# Tuning an antibody against a helix-hairpin-helix protein

The target was a helix-hairpin-helix domain-containing protein from a Pseudomonadota bacterium.

Target sequence: MTSPNQLNHHSDAPISDRRPLIDLNTAAEHELAALTSVGPARIQALVHRRPFRSWDDVARVPGISPIIIARLKRSGAELLS

Starting antibody Fv, numbered sequentially along each chain: VH: EVQLVESGGGLVQPGGSLRLSCAASGFPMIYHDVSWVRQAPGKGLEWVSVIMDLDVTNYADSVKGRFTISRHNSKNTLYLQMNSLRAEDTAVYYCARKLRGLDVWGQGTTVTVSS VL: DIVMTQSPSFLSASVGDRVTITCRASQGINSLLLAWYQQKPGKAPKLLIYAASSLHSGVPSRFSGSGSGTEFTLTISSLQPEDFATYYCQQRTFEERYTFGQGTKLEIK

The predicted pose of the binder on its target:
């Protein structure tokens, strides 16, 4: 029986954030594709609706729900511009 | 237009409990990380706790196990339940919203823990 | 946690002076997660700079920020009387853990 821990011996080593930060206002479409829950249609909707002044602006994009916003943030999305 | 207002501070004995509230207006709290930050008299700023999307939380080591952050999204209100209070918890407690940095702060509410 | 250390702890300067405050991190940090705050006595802090160098809305252009890795600076190009305050740097992690520097109290001569 394989232990769930055998591949992650020291996963707590500090590498400053393990995911790149991706600014929803300025990132290229290929960079947006690195975000979780973002397919081609959602990428186009995001780019079309720029700029985002706050997360409520992002929430107004069709198909964006609270769980989608949470997934975006967890995969590195930010509003930096 | 965006505001945060803290309440619930007061005088409490060591070992006691207190619940702070932070009422938000002008933005929906559900989409933003919101933190408690405290400042002891004559001292610097110390981050206490954050609540994030899907109610994921994080705590400073100094308060973990004693403090619980929560929010009620339909009331647009953040809470800090403080248990097992100690003299070193004496501070002004601020709530603060994160957007690009902590861009909106309340006026603070004072907690005094006296032995 | 990452320790943020500011220098100097106290600074006295004249109106019109150029002032620089330094913040050092105990290990390299993402500059996009570095911010500066101003706090006047009896008031809540106010955000000045986010992402190391971006001015927050309404902040006068005499304030600027720079730096990367472990060393960051806040500069006031021409000190004004209303700049009397305590200044804090602050970093955050991807998990939204925050640490503040100990603060720099700026006194106007």
């Amino acid at each position: 029986m394989t232990s769930p821990n055998q591949l992650n011996h020291h996963s707590d080593a500090p590498i400053s954030d393990r995911r790149p930060l991706i600014d929803l206002n300025t990132a290229a479409e290929h960079e947006l594709a690195a975000l979780t829950s973002v397919g081609p249609a959602r990428i186009q909707a995001l780019v079309h609706r720029r700029p985002f002044r706050s997360w409520d602006d992002v929430a107004r994009v069709p198909g964006i729900s609270p769980i989608i916003i949470a997934r975006l943030k967890r995969s590195g999305a930010e509003l930096l511009s | 237009e965006v505001q945060l207002v803290e309440s619930g501070g007061g005088l409490v004995q060591p070992g006691g409990s207190l619940r702070l509230s932070c009422a938000a207006s002008g933005f929906p709290m559900i989409y933003h990380d919101v933190s408690w930050v405290r400042q002891a008299p004559g001292k610097g700023l110390e981050w206490v706790s954050v609540i994030m999307d899907l109610d994921v939380t994080n705590y400073a080591d100094s308060v973990k196990g004693r403090f619980t952050i929560s929010r009620h999204n339909s009331k647009n209100t953040l809470y800090l339940q403080m248990n097992s209070l100690r003299a070193e918890d004496t501070a002004v407690y601020y709530c603060a919203r994160k957007l690009r940095g902590l861009d909106v702060w309340g006026q603070g509410t004072t907690v005094t823990v006296s032995s | 946690d990452i320790v943020m250390t500011q220098s100097p702890s106290f600074l006295s300067a004249s109106v019109g002076d150029r002032v620089t405050i330094t913040c050092r991190a105990s290990q390299g940090i993402n500059s996009l997660l570095l911010a500066w705050y101003q706090q006047k006595p009896g008031k809540a802090p106010k955000l000045l700079i986010y992402a190391a160098s971006s001015l927050h809305s309404g902040v006068p252009s005499r304030f600027s920020g720079s730096g990367s890795g472990t060393e960051f600076t806040l500069t006031i190009s021409s000190l004004q009387p209303e700049d009397f305050a305590t200044y804090y740097c602050q970093q955050r992690t991807f998990e939204e853990r925050y640490t503040f520097g100990q603060g720099t109290k700026l006194e106007i001569k």

All structures and binding effects here were predicted by computation, and none was measured.

## The heavy and light CDR1 loops

The first design made heavy Y31I in CDR-H1, where tyrosine lay against the target's helical residues Trp55, Asp56, Ala59, Pro66 and Ile69. It came out behind the start in the prediction. Isoleucine kept a backbone hydrogen bond to target Lys73 but lost Ala59 and Ile69. Its branched shape may have fitted poorly, though lost contacts alone need not explain the result.

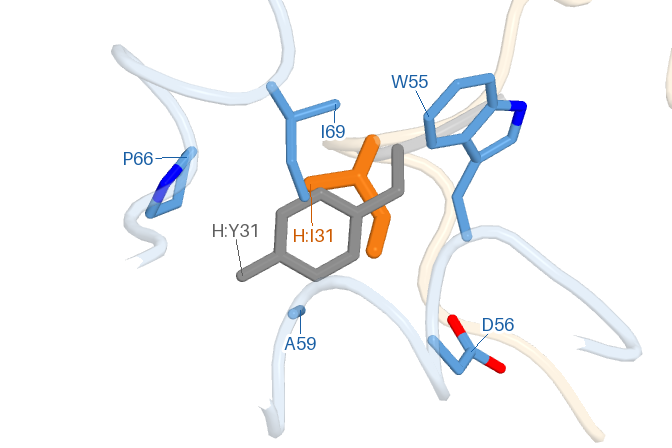
Heavy Y31I near target Trp55, Pro66 and Ile69, with the old side chain gray, the new one orange and the target's residues blue. Only one of the repeated predictions is pictured each time, with dashes for its possible hydrogen bonds; only those that persist from model to model count as bonds in the text.

Light N30K, in CDR-L1, replaced an asparagine that grazed target Ser16 and Leu21. The prediction was about level. Lysine reached target Arg18 and Leu21 and hydrogen-bonded to the Arg19 backbone, but heavy Arg100 lost target Leu79, perhaps offsetting the gain. The starting design stayed.

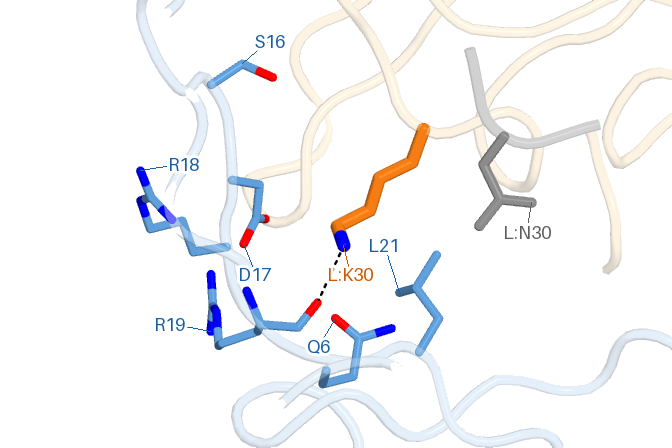
Light N30K beside target Arg18, Arg19 and Leu21.

## Around target Leu79 and Leu80

Next came heavy L99H with light G28S and Y50I. Heavy Leu99, in CDR-H3, rested on target Leu79, light Gly28 brushed Ser16, and light framework residue Tyr50 met Leu80. This design fell far behind in the prediction. No reliable binding arrangement emerged, so there were no new contacts to interpret.

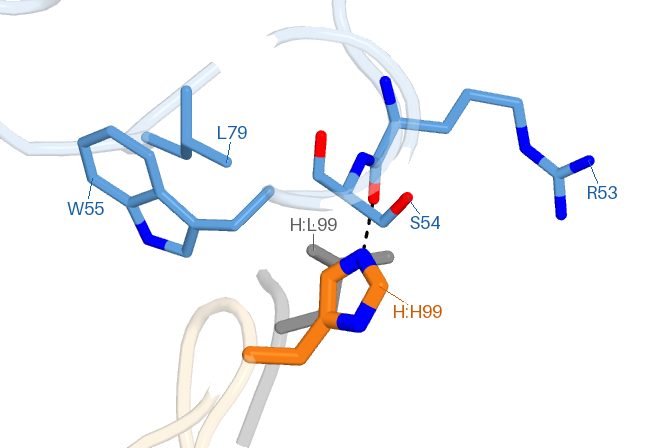
Heavy L99H with target Trp55 and Leu79.

Heavy H32K and R100V replaced a histidine against target Trp55 and an arginine along target Leu79 and Leu80. The pair also came out far behind, with the complex too uncertain to read. The old side chains may have helped seat the antibody, but their roles could not be separated.

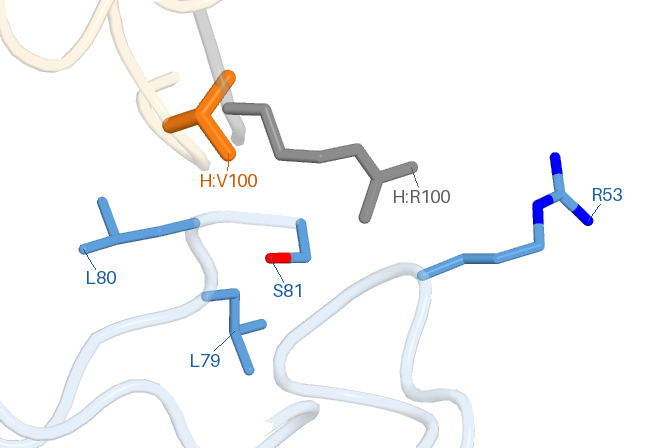
Heavy R100V with target Leu79, Leu80 and Ser81.

## Target Asp56 and the surrounding loops

Heavy P28N changed a CDR-H1 proline that leaned on target Asp56. The prediction put it far ahead, making it the best design so far. Heavy Asn28 hydrogen-bonded to Asp56 through its backbone, and heavy His32 gained a hydrogen bond to the same residue. Proline has no backbone NH, so supplying that donor probably mattered.

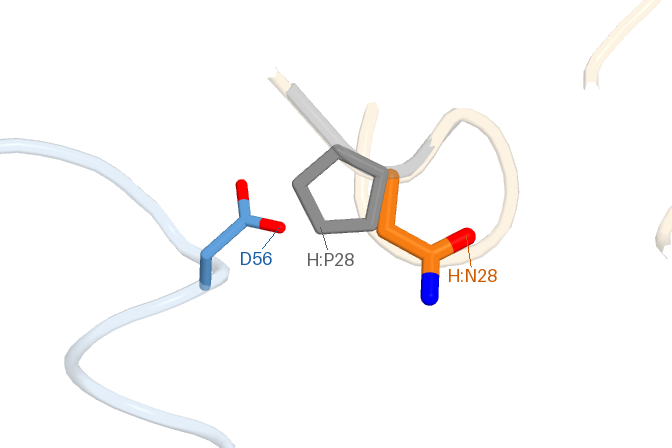
Heavy P28N beside target Asp56, with the old binder laid onto the new pose.

On that background came heavy L54Y with light Y50S and F94W. Heavy Leu54, in CDR-H2, touched target Ile67 and Ala70, while light Tyr50 hydrogen-bonded to the Leu80 backbone. Light Phe94, in CDR-L3, covered target Ser16, Asp17, Arg19 and Leu21.

The combination landed far behind. Heavy Tyr54 kept the same partners, light Ser50 lost contact, and light Trp94 traded Ser16 and Asp17 for Arg74 and Gly76. The lost bond or the bulkier rings could have contributed.

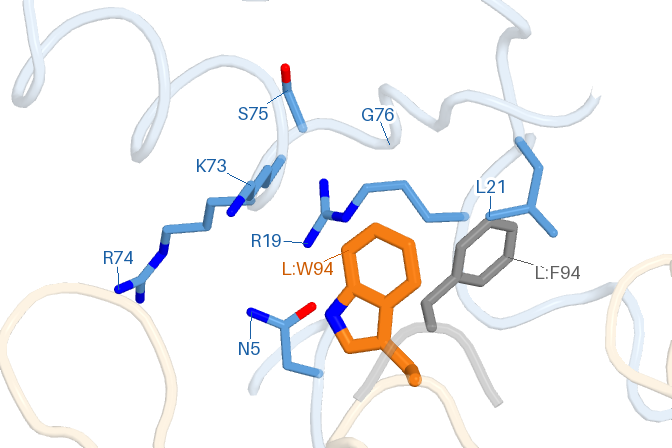
Light F94W among target Arg19, Leu21, Arg74 and Gly76.

Heavy N28Q lengthened the residue whose backbone bonded to target Asp56. It came out about even, and asparagine stayed. Glutamine made the same bond, supporting the idea that the backbone mattered more than side-chain length.

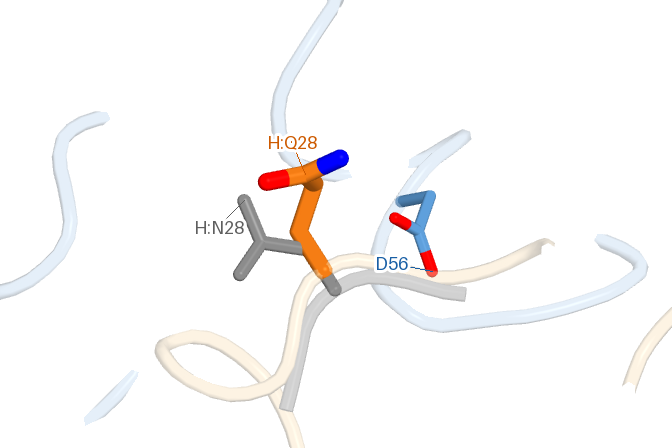
Heavy N28Q beside target Asp56.

Another design combined heavy L54I and L99G with light F94M, changing the residues against target Ile67 and Ala70, Leu79, and the Ser16–Leu21 stretch, respectively. It trailed far behind in the prediction. The antibody shifted, heavy Gly99 scarcely reached Leu79, and light Tyr50 lost its bond to Leu80. Heavy Ile54 held its partners and light Met94 stayed against Leu21, so stripping away heavy Leu99's side chain was a plausible, unisolated cause.

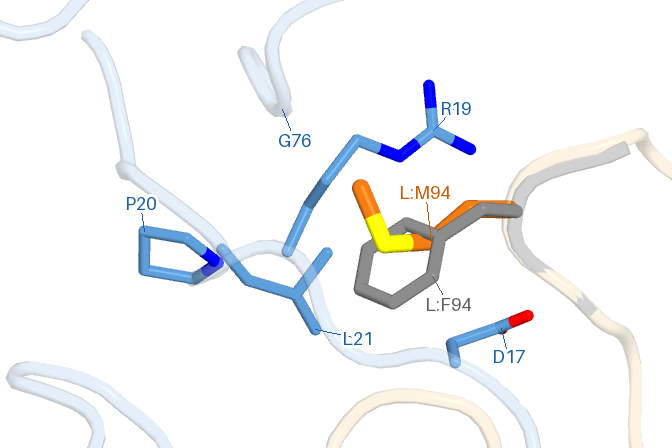
Light F94M near target Arg19, Leu21 and Gly76, with the old binder laid onto the new pose.

Heavy F27R and H32F were paired with light E95W. Heavy Phe27 skimmed target Asp56, heavy His32 lay against Trp55 and hydrogen-bonded to its backbone and to Asp56, and light Glu95 had no lasting contact. The result was far behind.

Heavy Arg27 formed a salt bridge with Asp56 and light Trp95 reached target Arg74. However, heavy Phe32 touched only Ser54, and heavy Asn28 lost its backbone bond. Phenylalanine cannot reproduce histidine's hydrogen bonds, and the disrupted network probably outweighed the additions.

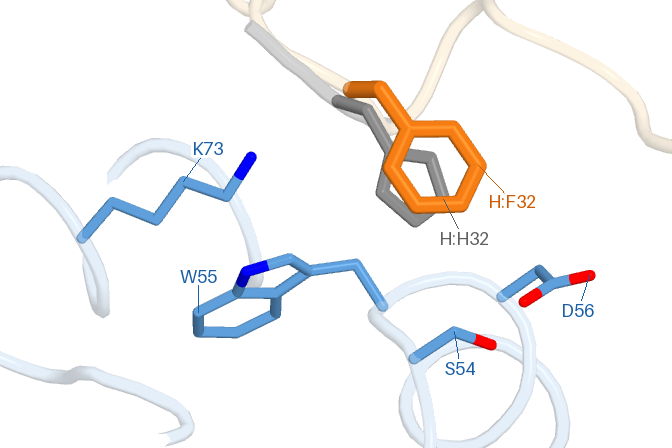
Heavy H32F near target Ser54, Trp55 and Asp56.

## Target Leu21 and the helices near Lys73

Heavy Y31L came with light L32Y and E95K. Heavy Tyr31 covered the target's Trp55 patch, light Leu32 touched Leu21, and light Glu95 made no stable contact. This design ran about level and was not kept. Heavy Leu31 retained most of the patch, and light Lys95 found no partner. Light Tyr32 added target Leu7 and Leu80 while light Leu33 lost Leu21, so gains and losses may have balanced.

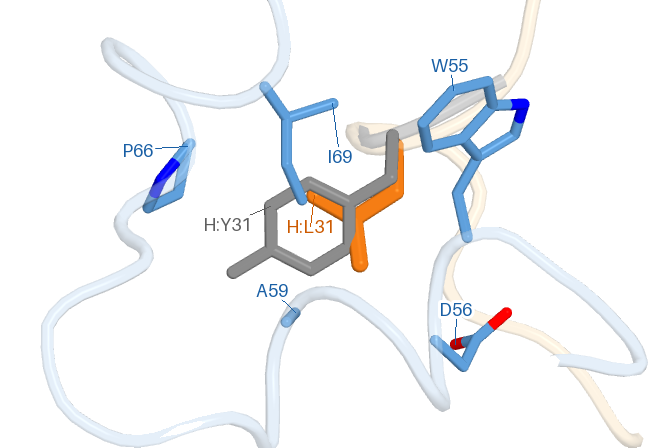
Heavy Y31L near target Trp55, Ala59 and Pro66, with the old binder laid onto the new pose.

Heavy M52R and light F94R replaced a CDR-H2 methionine with no regular partner and the phenylalanine over target Ser16, Asp17, Arg19 and Leu21. Together they came out ahead in the prediction and were carried forward.

Light Arg94 stayed against Leu21 and hydrogen-bonded to the Arg19 backbone, despite the nearby like charge. Heavy Arg52 only grazed target Lys73, but heavy Asp33 gained a salt bridge to it. Arginine's mix of a hydrocarbon stem and a polar tip may have suited light position 94, though neither mutation was tested alone.

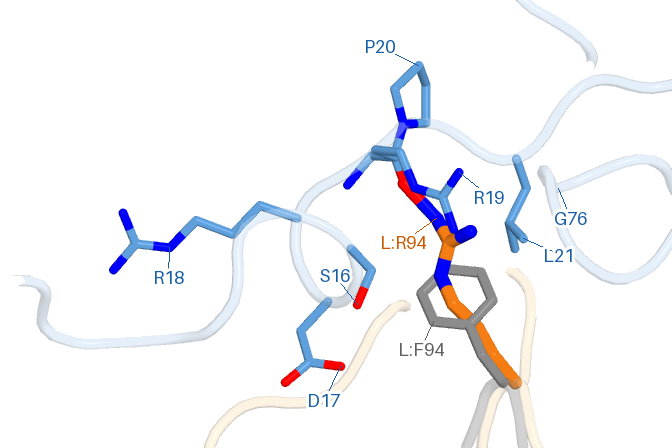
Light F94R beside target Arg19 and Leu21.

Heavy F27S and D33S were then tried with light N30V. Heavy Asp33 held the salt bridge to target Lys73, while heavy Phe27 and light Asn30 just brushed Asp56 and Leu21, respectively. The prediction placed this design behind. Heavy Ser27 hydrogen-bonded to Asp56 and light Val30 remained peripheral, but heavy Ser33 lost contact. Removing the charge opposite Lys73 was one likely cost.

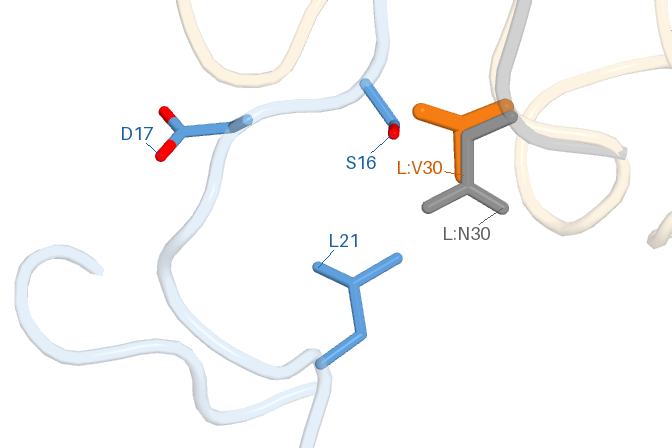
Light N30V near target Asp17 and Leu21, with the old binder laid onto the new pose.

Heavy Y31P and L54F, with light R92K, altered the tyrosine on target Trp55, the leucine on Ala70 and an arginine salt-bridged to Glu78. This design came out behind as well. Light Lys92 preserved the bridge and heavy Phe54 added Pro66 and Ile67, while heavy Pro31 gave up Ala59, Pro66 and Ile69. Proline may have constrained the loop, but the contacts did not single out a cause.

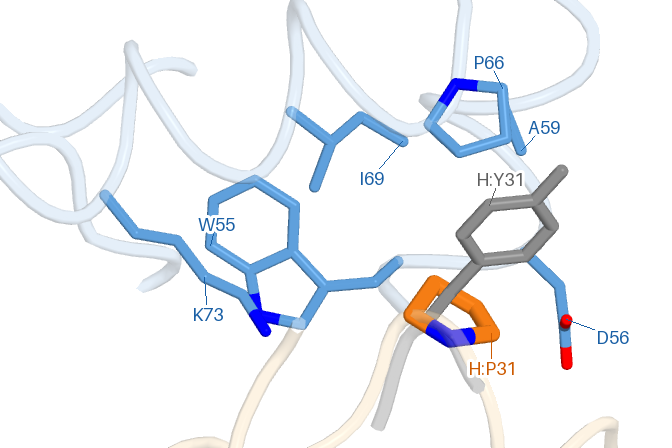
Heavy Y31P with target Trp55, Asp56, Pro66 and Lys73.

Heavy M29L and D53P were combined with light E95D. Heavy Met29 had no consistent contact, heavy Asp53 touched target Ala70 and salt-bridged to Lys73, and light Glu95 sat near the like-charged Asp17. The design pulled ahead in the prediction and became the best design so far.

Heavy Pro53 lost the bridge but still lay against Ala70 and Lys73, and heavy Asp33 now also nestled against that lysine. Neither heavy Leu29 nor light Asp95 held a contact. A stiffer CDR-H2 or reduced repulsion from Asp17 could have helped.

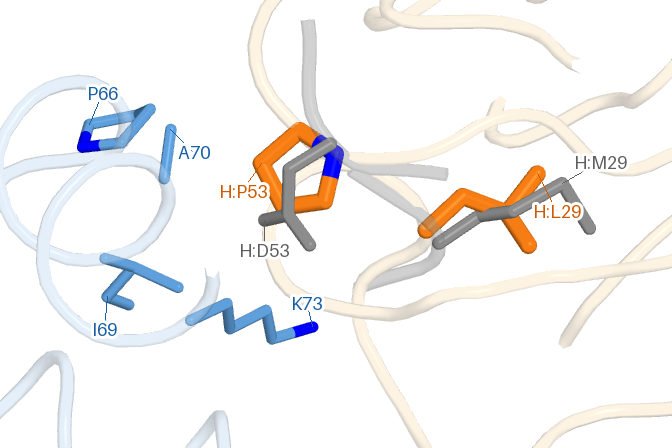
Heavy D53P and M29L, with target Ala70 and Lys73.

Heavy Y31S and L54Q changed the tyrosine spanning the target's Trp55 patch and the leucine against Ile67 and Ala70. They came out about level and were not adopted. Heavy Ser31 kept only Trp55 and the backbone bond to Lys73, while heavy Gln54 added Pro66. Heavy Asn28 gained contact with target Asp56 as heavy His32 lost its bond there. Compensation was possible, but coverage at heavy position 31 evidently did not decide outcomes alone.

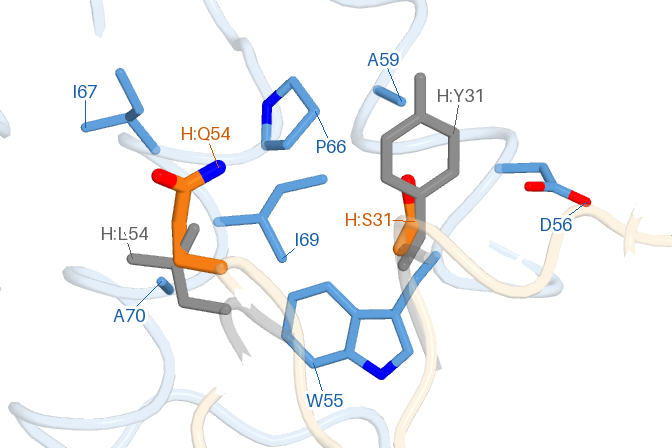
Heavy Y31S and L54Q near target Trp55, Pro66, Ile67 and Ala70.

## What this target wants from a binder

The best design overall carried heavy P28N, M29L, M52R and D53P with light F94R and E95D. It came out far ahead of the start, with a confidently predicted interface.

Final sequence: VH: EVQLVESGGGLVQPGGSLRLSCAASGFNLIYHDVSWVRQAPGKGLEWVSVIRPLDVTNYADSVKGRFTISRHNSKNTLYLQMNSLRAEDTAVYYCARKLRGLDVWGQGTTVTVSS VL: DIVMTQSPSFLSASVGDRVTITCRASQGINSLLLAWYQQKPGKAPKLLIYAASSLHSGVPSRFSGSGSGTEFTLTISSLQPEDFATYYCQQRTRDERYTFGQGTKLEIK

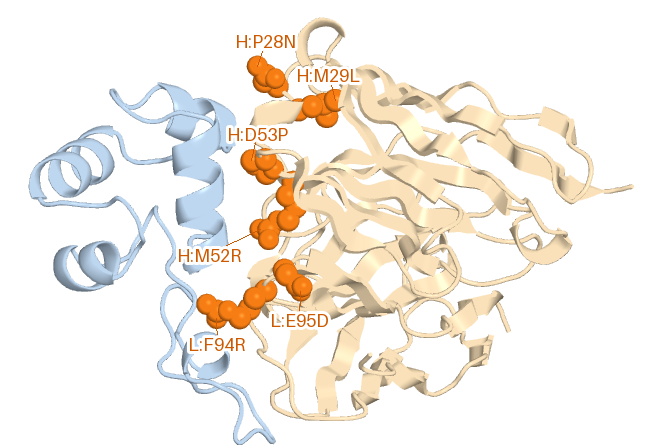
The final complex, with the target pale blue, the binder pale orange and side chains that differ from the start as orange spheres.

Most clearly, the predictions favored a free backbone NH at heavy position 28 facing target Asp56, supplied about equally well by asparagine or glutamine. They also appeared to favor the hydrogen-bonding heavy His32 beside Trp55 and an acidic heavy Asp33 opposite Lys73. Heavy Tyr31 covered the neighboring helical patch, although leucine and serine were tolerated alongside other mutations.

Elsewhere, the favored design placed nonpolar heavy Pro53 and Leu54 against target Ala70, heavy Leu99 and Arg100 along Leu79 and Leu80, and positively charged heavy Lys98 and light Arg92 against Glu78. Light Leu32, Leu33 and Arg94 gathered around target Leu21, with the arginine also bonding to the Arg19 backbone.

The predictions argued against proline at heavy 28 and isoleucine at heavy 31. Replacing heavy His32, Asp33, Leu99 or Arg100, or light Tyr50, also looked risky, though that evidence came only from combined mutations.